The starting design is an antibody Fv modelled against a restriction endonuclease type IV Mrr domain-containing protein from an unclassified Sulfurospirillum.

Target sequence: MADLKYIVEFMSSKGKIFKSSQKIDLNLLQSRKKLDVFICVDLKGFYNIIFHTNQKSRITLASIDSIFELENKIIAHQKHNNKFKYLLISQAALCSKAKDILKQRGWRVYNDLV

Starting design: VH: QVQLVQSGAEVKKPGSSVKVSCKASGGSLSNYVVSWVRQAPGQGLEWMGWIIPMIGLTNYAQKFQGRVIITADESSNTAYMELNSLKSEDTAVYYCAKTLGSAFQVSDKDTNYALDIWGQGTMVTVSS VL: DIVLTQTPLSLPVSLGDQASISCRSSQSLLNSDGNTYFHWYLQKPGQSPKLLIYKVSNRDSGVPDRFSGSGSGTDFTLKISRVEAEDLGVYFCSQASEGMRITFGAGTKLELK

Backbone model:
């Protein structure tokens, strides 16, 4: 499980600076998924919804379906024209179909393999 | 210290709707969980639902699902509860309340979900 | 929904008495994160509820140490070591488990004999 400090420092190393950053409490989403979810507002005011997975094995279609399930819980409650950016931070490689789907949806994918 | 001030009392007819406001001063509501709790005359407390204003995430009690809409406006620091298709049994005092800690707690040890600041309550009377 | 059963519903006392209020949950309130999201509130006549005890035994700021909470799992107790006039009112137990889906007990009215 990644904490907020880790995510902020990782994104800073990629040149992304946030004016506010929060880790979502998965208990409030009624989720037991092995994902970390963050909401980080960048300097232009965009909401960056950042997913971090600790999964060691290759990211499959089932993996990204799990991510989209959480995304839907977050998005379904938005009532205004917030501009959202979606990011996935993964240490595991993505299968080609999962990579294509994320790219087609405009997601940015980062690797934090140590 | 955050204070929550609610809109004034309302008298409604059955079948109509009511929207109660809950404005915060002395601090932002955005990072808290804001709950709505009602109390019929002489009765106990009944949770209706909550919202996290920053992200718009809501959760509704099953009894009110489909009749209650909870919203928030970060720019005015105000949460709202709308109850539709009013019945005489909806006559109650409606409270807003916020959690003691942030909805975005940094550690499990600090998480509590307790409601520490309550509004003064809004009486809604539903009668023919 | 998790049902909380308070006993007694009415508790007549004299000032200076010790008071004890029980709350039983229909299921264990021990969460998978190790926390027990169980709270006590006091509502004085004509007032909004006020947080008294959170997470079983932690007194909220400004709550006198004559109030103590205890319990685990399904059984919880609030004790007042020496009742004062300002303690009169209705006490509610509450739980916020399972996605903060809150329920309350029916309340215990602490009143003078």

Binder residues are marked HC (heavy chain) or LC (light chain) and numbered sequentially along each chain; unmarked residues belong to the target. HC Trp50, HC Tyr113 and LC Met100 gather around the helical Leu28. In CDR-H2, HC Ile55 rests on Ile39 and HC Leu57 on Leu29, while in CDR-H3, HC Phe104 lies along Gln22 to Ile24. CDR-L1 adds hydrogen bonds to Asn27 and Arg32.

All structures and binding changes come from a computational model's assessment of the interface, not from measurement.

## Variant 1

Four HC mutations come together: methionine 54 to glutamine, leucine 57 to isoleucine, phenylalanine 104 to leucine and tyrosine 113 to arginine. The original residues respectively graze Ile39 and Tyr47, contact Leu29, cover Gln22 to Ile24, and engage Asp25 and Leu28. The variant ranks far lower than the starting design. It has no reliable pose, and no single mutation can be blamed.

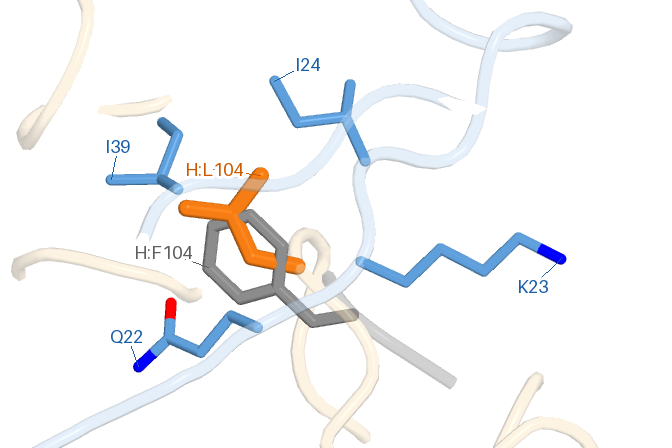
HC phenylalanine 104 (gray) to leucine (orange), with target Gln22, Lys23, Ile24 and Ile39 in blue. These views use one predicted model apiece and draw its polar contacts as dashes; the text goes by what most predictions agree on, which may be fewer bonds.

## Variant 2

HC tryptophan 50 to valine shrinks a CDR-H2 residue lying against Leu28. Predicted binding is greatly reduced, and the binder cannot be placed with confidence. Valine is probably too short to replace the indole's broad surface.

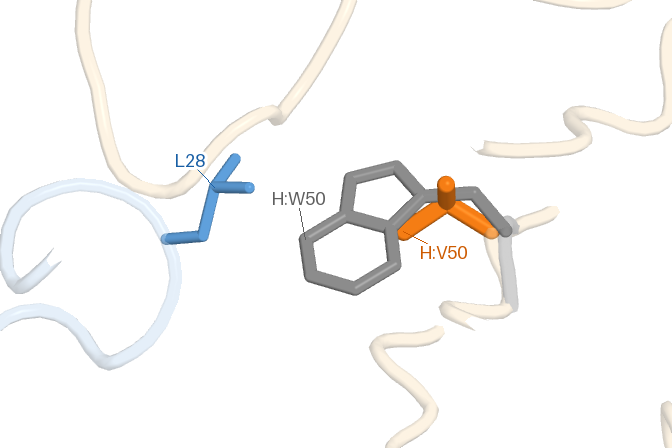
HC tryptophan 50 to valine beside Leu28, overlaid on the earlier pose.

## Variant 3

HC leucine 57 to arginine alters the contact with Leu29. The modelled interface deteriorates sharply, leaving no dependable pose. A charged group plausibly suits this hydrophobic patch poorly.

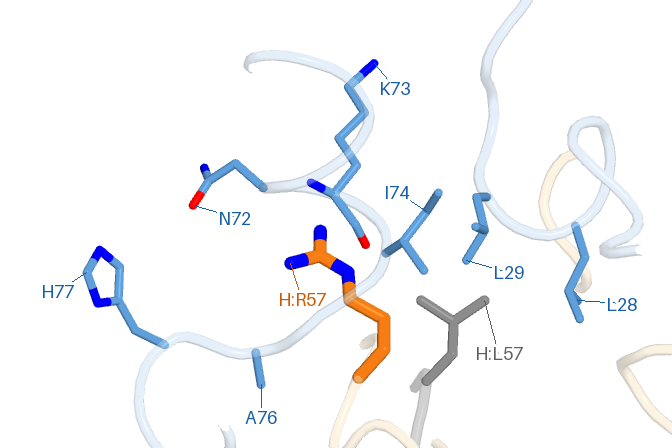
HC leucine 57 to arginine, near Leu29, Ile74 and His77.

## Variant 4

HC glutamine 105 to tyrosine changes a CDR-H3 residue with no consistent target contact. Predicted binding is improved, and this variant replaces the start as the working design. The tyrosine lies against Lys23 and Asp25, and its backbone hydrogen bonds to that of Lys23. The ring may steady the loop for this pairing.

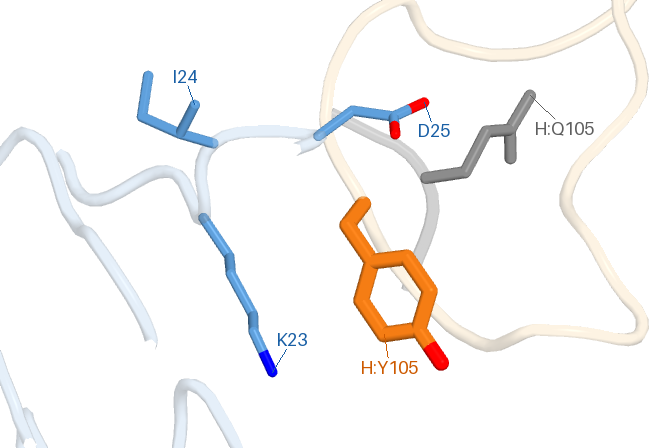
HC glutamine 105 to tyrosine, with Lys23, Ile24 and Asp25.

## Variant 5

LC glycine 99 to lysine adds a side chain where CDR-L3 skims Asn27, Leu28 and Gln30. The mutation is computed to be strongly unfavorable, and the pose becomes uncertain. Lysine may crowd the target, or the loop may need glycine's flexibility.

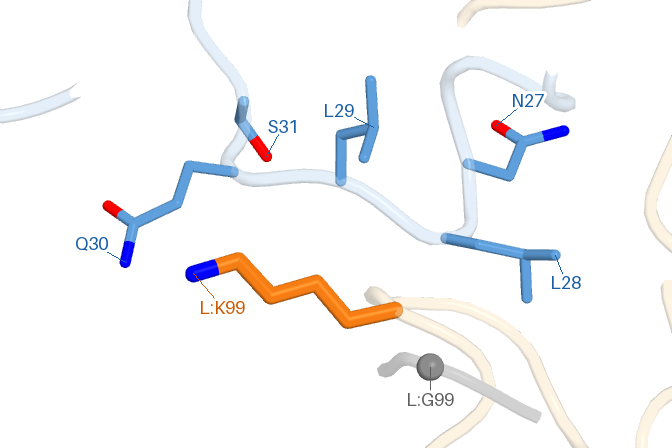
LC glycine 99 to lysine, beside Asn27 through Ser31.

## Variant 6

HC methionine 54 to isoleucine replaces a CDR-H2 residue that now contacts Gln22 and makes a backbone hydrogen bond to His80. This variant ranks lower. Isoleucine only brushes Tyr47, although HC Ile52 gains contact with Leu28 and HC Leu57 with Lys73. The shorter, branched side chain probably lacks reach.

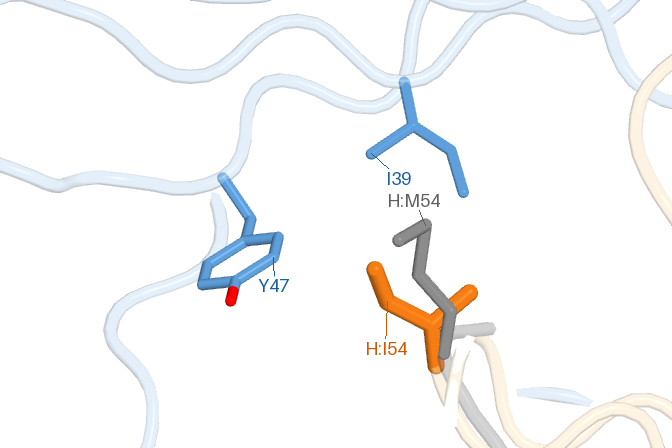
HC methionine 54 to isoleucine near Ile39 and Tyr47, overlaid on the new pose.

## Variant 7

HC tyrosine 105 to serine removes the ring resting on Lys23 and Asp25. Predicted binding is reduced. Serine hardly reaches either residue and the backbone bond to Lys23 disappears, though HC Thr58 regains a hydrogen bond to His77. This supports the idea that the ring holds the backbone in place.

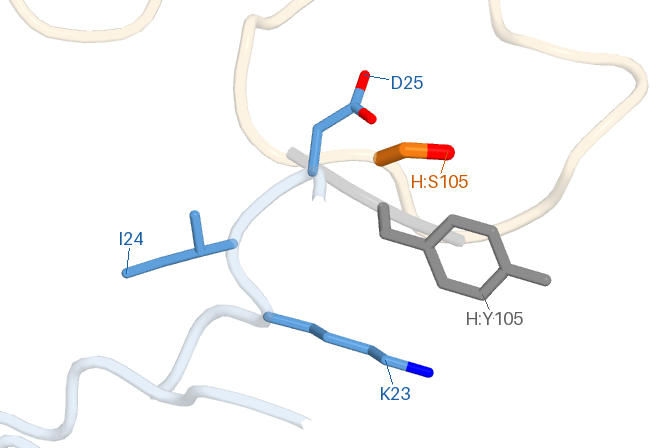
HC tyrosine 105 to serine, with Lys23, Ile24 and Asp25.

## Variant 8

LC glutamate 98 to histidine changes a CDR-L3 residue whose backbone hydrogen bonds to Gln30. The modelled interface deteriorates greatly. Histidine finds no stable partner and, despite new contacts elsewhere with Leu28 and Asp25, HC Leu57 loses Leu29 and HC Phe104 loses Lys23. The ring may disturb how the binder sits.

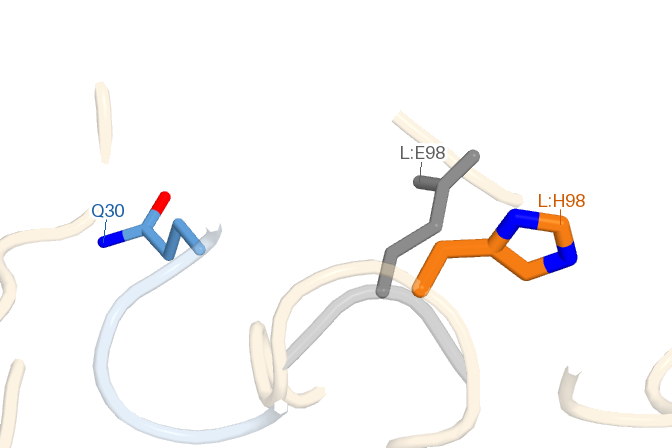
LC glutamate 98 to histidine, beside Gln30.

## Variant 9

HC isoleucine 55 to histidine puts a polar ring in place of an aliphatic contact with Ile39. The result ranks far lower. Histidine instead leans on His77 and hydrogen bonds to its backbone, apparently a poor exchange for hydrophobic packing on the strand.

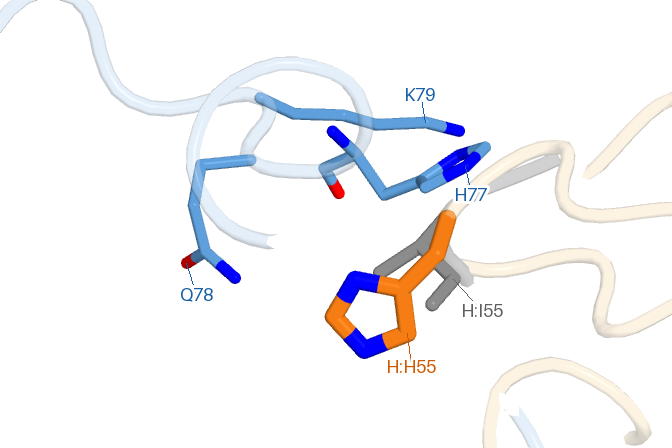
HC isoleucine 55 to histidine near His77, Gln78 and Lys79, overlaid on the new pose.

## Variant 10

HC methionine 54 to phenylalanine revisits the residue touching Gln22 and His80. The mutation is computed to be favorable and joins the working design. Phenylalanine settles against Ile39 and Tyr47, and HC Thr58 hydrogen bonds to His77. A flat ring likely covers these strand residues better than methionine or isoleucine does.

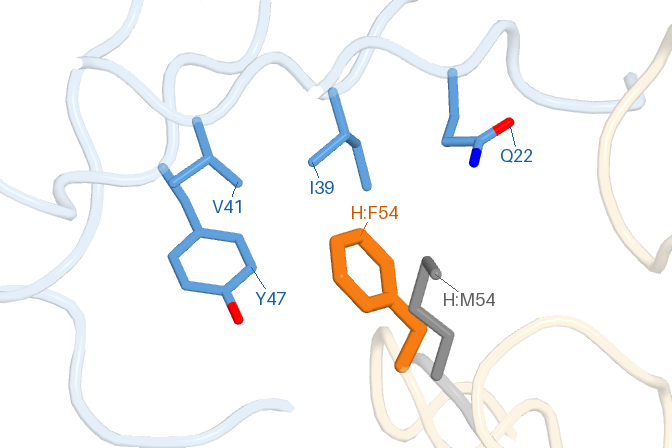
HC methionine 54 to phenylalanine, with Gln22, Ile39, Val41 and Tyr47.

## Variant 11

HC phenylalanine 104 to aspartate swaps the ring along Gln22, Lys23 and Ile24 for a short acid. Predicted binding is sharply reduced. Aspartate merely grazes Leu4 and Ser21, and HC Tyr105 loses its hold on Lys23, although contacts with Gln22 and Leu28 appear elsewhere. The ring probably anchors this stretch of CDR-H3.

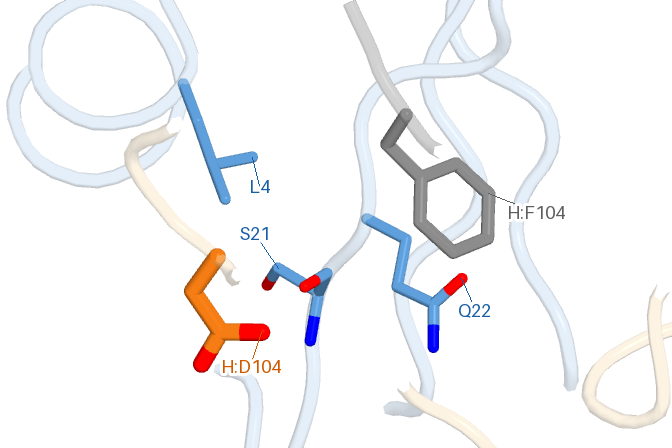
HC phenylalanine 104 to aspartate near Leu4, Ser21 and Gln22, overlaid on the new pose.

## Variant 12

This variant combines HC asparagine 31 to lysine in CDR-H1, HC leucine 57 to phenylalanine, HC threonine 58 to glycine and LC glutamate 98 to glutamine. The old residues respectively skim Gln22, contact Leu29, hydrogen bond to His77 and lightly touch Gln30. The modelled interface improves, and all four mutations are carried forward.

HC Phe57 nestles among Ile24, Leu29, Ile74, His77, Gln78 and Phe84, while HC Gly58 pairs backbone to backbone with His77. HC Lys31 rests on Gln22, and the LC Gln98 backbone bonds to Gln30. HC Phe54 also gains Val41, though HC Phe104 loses Ile24. Closer seating of CDR-H2 may explain the gain, but the contributions are not separated.

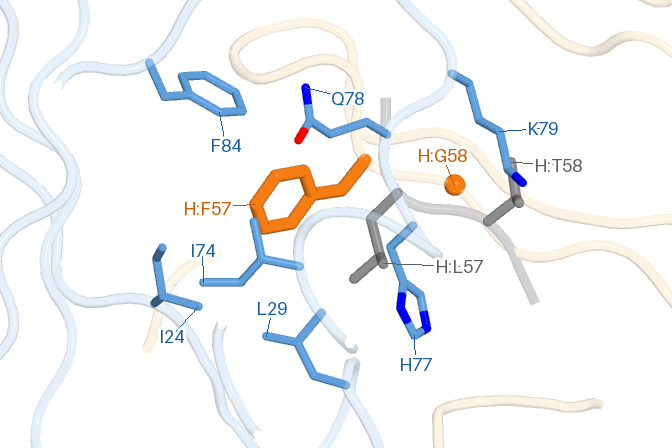
HC leucine 57 to phenylalanine and HC threonine 58 to glycine, near Ile24, Leu29, Ile74, His77 and Phe84.

## Variant 13

HC phenylalanine 57 to leucine reverts the residue in the pocket around Leu29 and Phe84. Predicted binding is essentially unchanged, and the working design keeps phenylalanine. Leucine retains His77, Gln78 and Phe84, while LC Gln98 loses its bond to Gln30. The ring alone therefore seems not to explain the preceding gain.

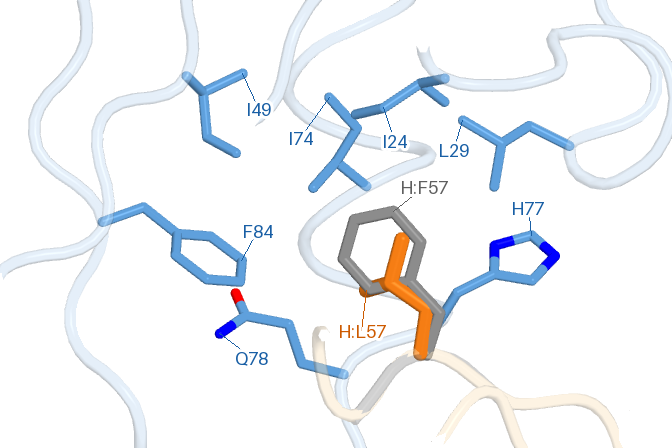
HC phenylalanine 57 to leucine, near Leu29, His77, Gln78 and Phe84.

## Variant 14

HC phenylalanine 54 to leucine, HC phenylalanine 57 to asparagine and HC phenylalanine 104 to lysine accompany LC arginine 101 to aspartate. The rings respectively cover Ile39 and Val41, the Leu29 pocket, and Gln22, Lys23 and Ile39; the arginine just reaches Gln30. The combination ranks far lower and yields no trustworthy pose. Lost hydrophobic packing is a likely cause, though no mutation is isolated.

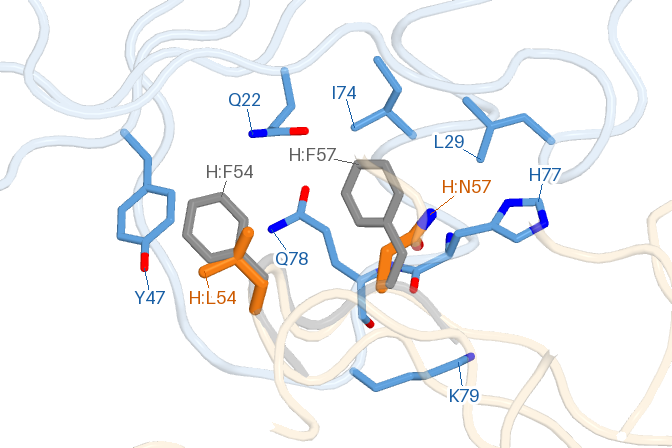
HC phenylalanine 57 to asparagine and HC phenylalanine 54 to leucine near Leu29, Tyr47 and His77, overlaid on the earlier pose.

## Variant 15

HC phenylalanine 57 to proline again changes the occupant of the Leu29 pocket. It is computed to be highly unfavorable. Proline keeps only His77, the binder shifts, and contacts with Gln22, Val41 and Lys79 are lost elsewhere. Proline probably both underfills the pocket and distorts the loop.

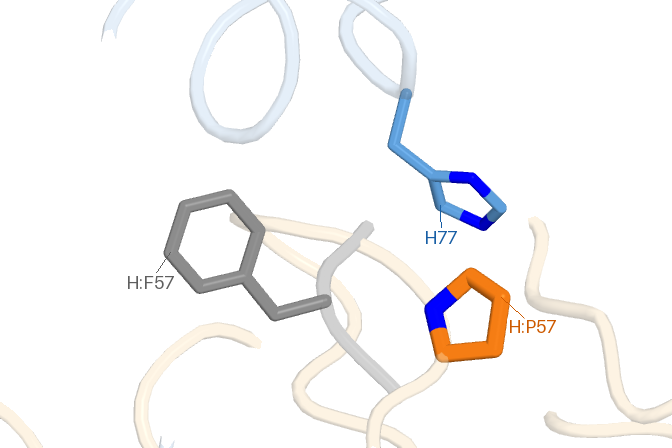
HC phenylalanine 57 to proline beside His77, overlaid on the new pose.

## Variant 16

LC glutamine 98 to glycine strips the side chain from a residue hydrogen bonded to Gln30. The variant ranks about level with the working design, which keeps glutamine. Glycine makes the same backbone bond, suggesting that the side chain contributes little.

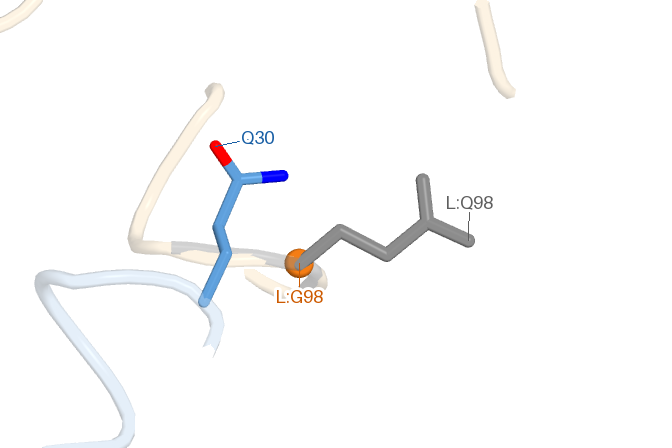
LC glutamine 98 to glycine, beside Gln30.

## The resulting design

Variant 12 is the best design overall, ranking far higher than the start with a confidently predicted interface. It carries HC Lys31, HC Phe54, HC Phe57, HC Gly58, HC Tyr105 and LC Gln98.

Final design: VH: QVQLVQSGAEVKKPGSSVKVSCKASGGSLSKYVVSWVRQAPGQGLEWMGWIIPFIGFGNYAQKFQGRVIITADESSNTAYMELNSLKSEDTAVYYCAKTLGSAFYVSDKDTNYALDIWGQGTMVTVSS VL: DIVLTQTPLSLPVSLGDQASISCRSSQSLLNSDGNTYFHWYLQKPGQSPKLLIYKVSNRDSGVPDRFSGSGSGTDFTLKISRVEAEDLGVYFCSQASQGMRITFGAGTKLELK

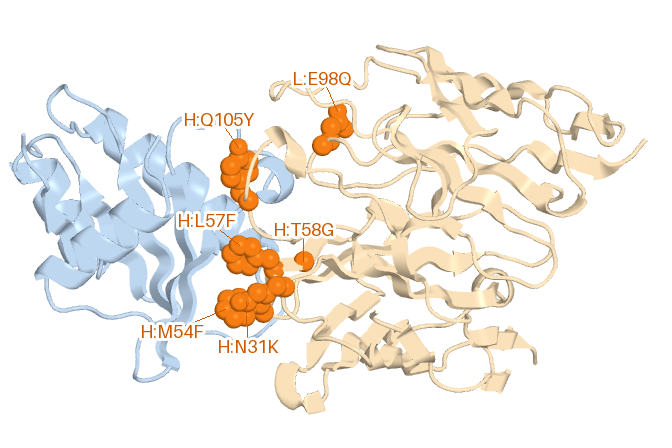
The final complex, with the target pale blue, the binder pale orange and side chains that differ from the start as orange spheres.

The predictions favor hydrophobic packing by the heavy chain, supported by backbone hydrogen bonds to Lys23, His77 and Lys79. Aromatic side chains fare best among those tried at HC 50 against Leu28, HC 54 against Ile39 and Val41, and HC 104 and HC 105 along Gln22 to Asp25. HC 55 prefers isoleucine to histidine, while HC 57 accepts either phenylalanine or leucine. HC Tyr113 and LC Met100 complete the cover of Leu28, although neither is tested alone.

At the light-chain edge, the models favor glycine at LC 99 and tolerate glutamine or glycine at LC 98. They argue against lysine at LC 99, histidine at LC 98, arginine or proline at HC 57, and trading the interface aromatics for smaller or charged side chains.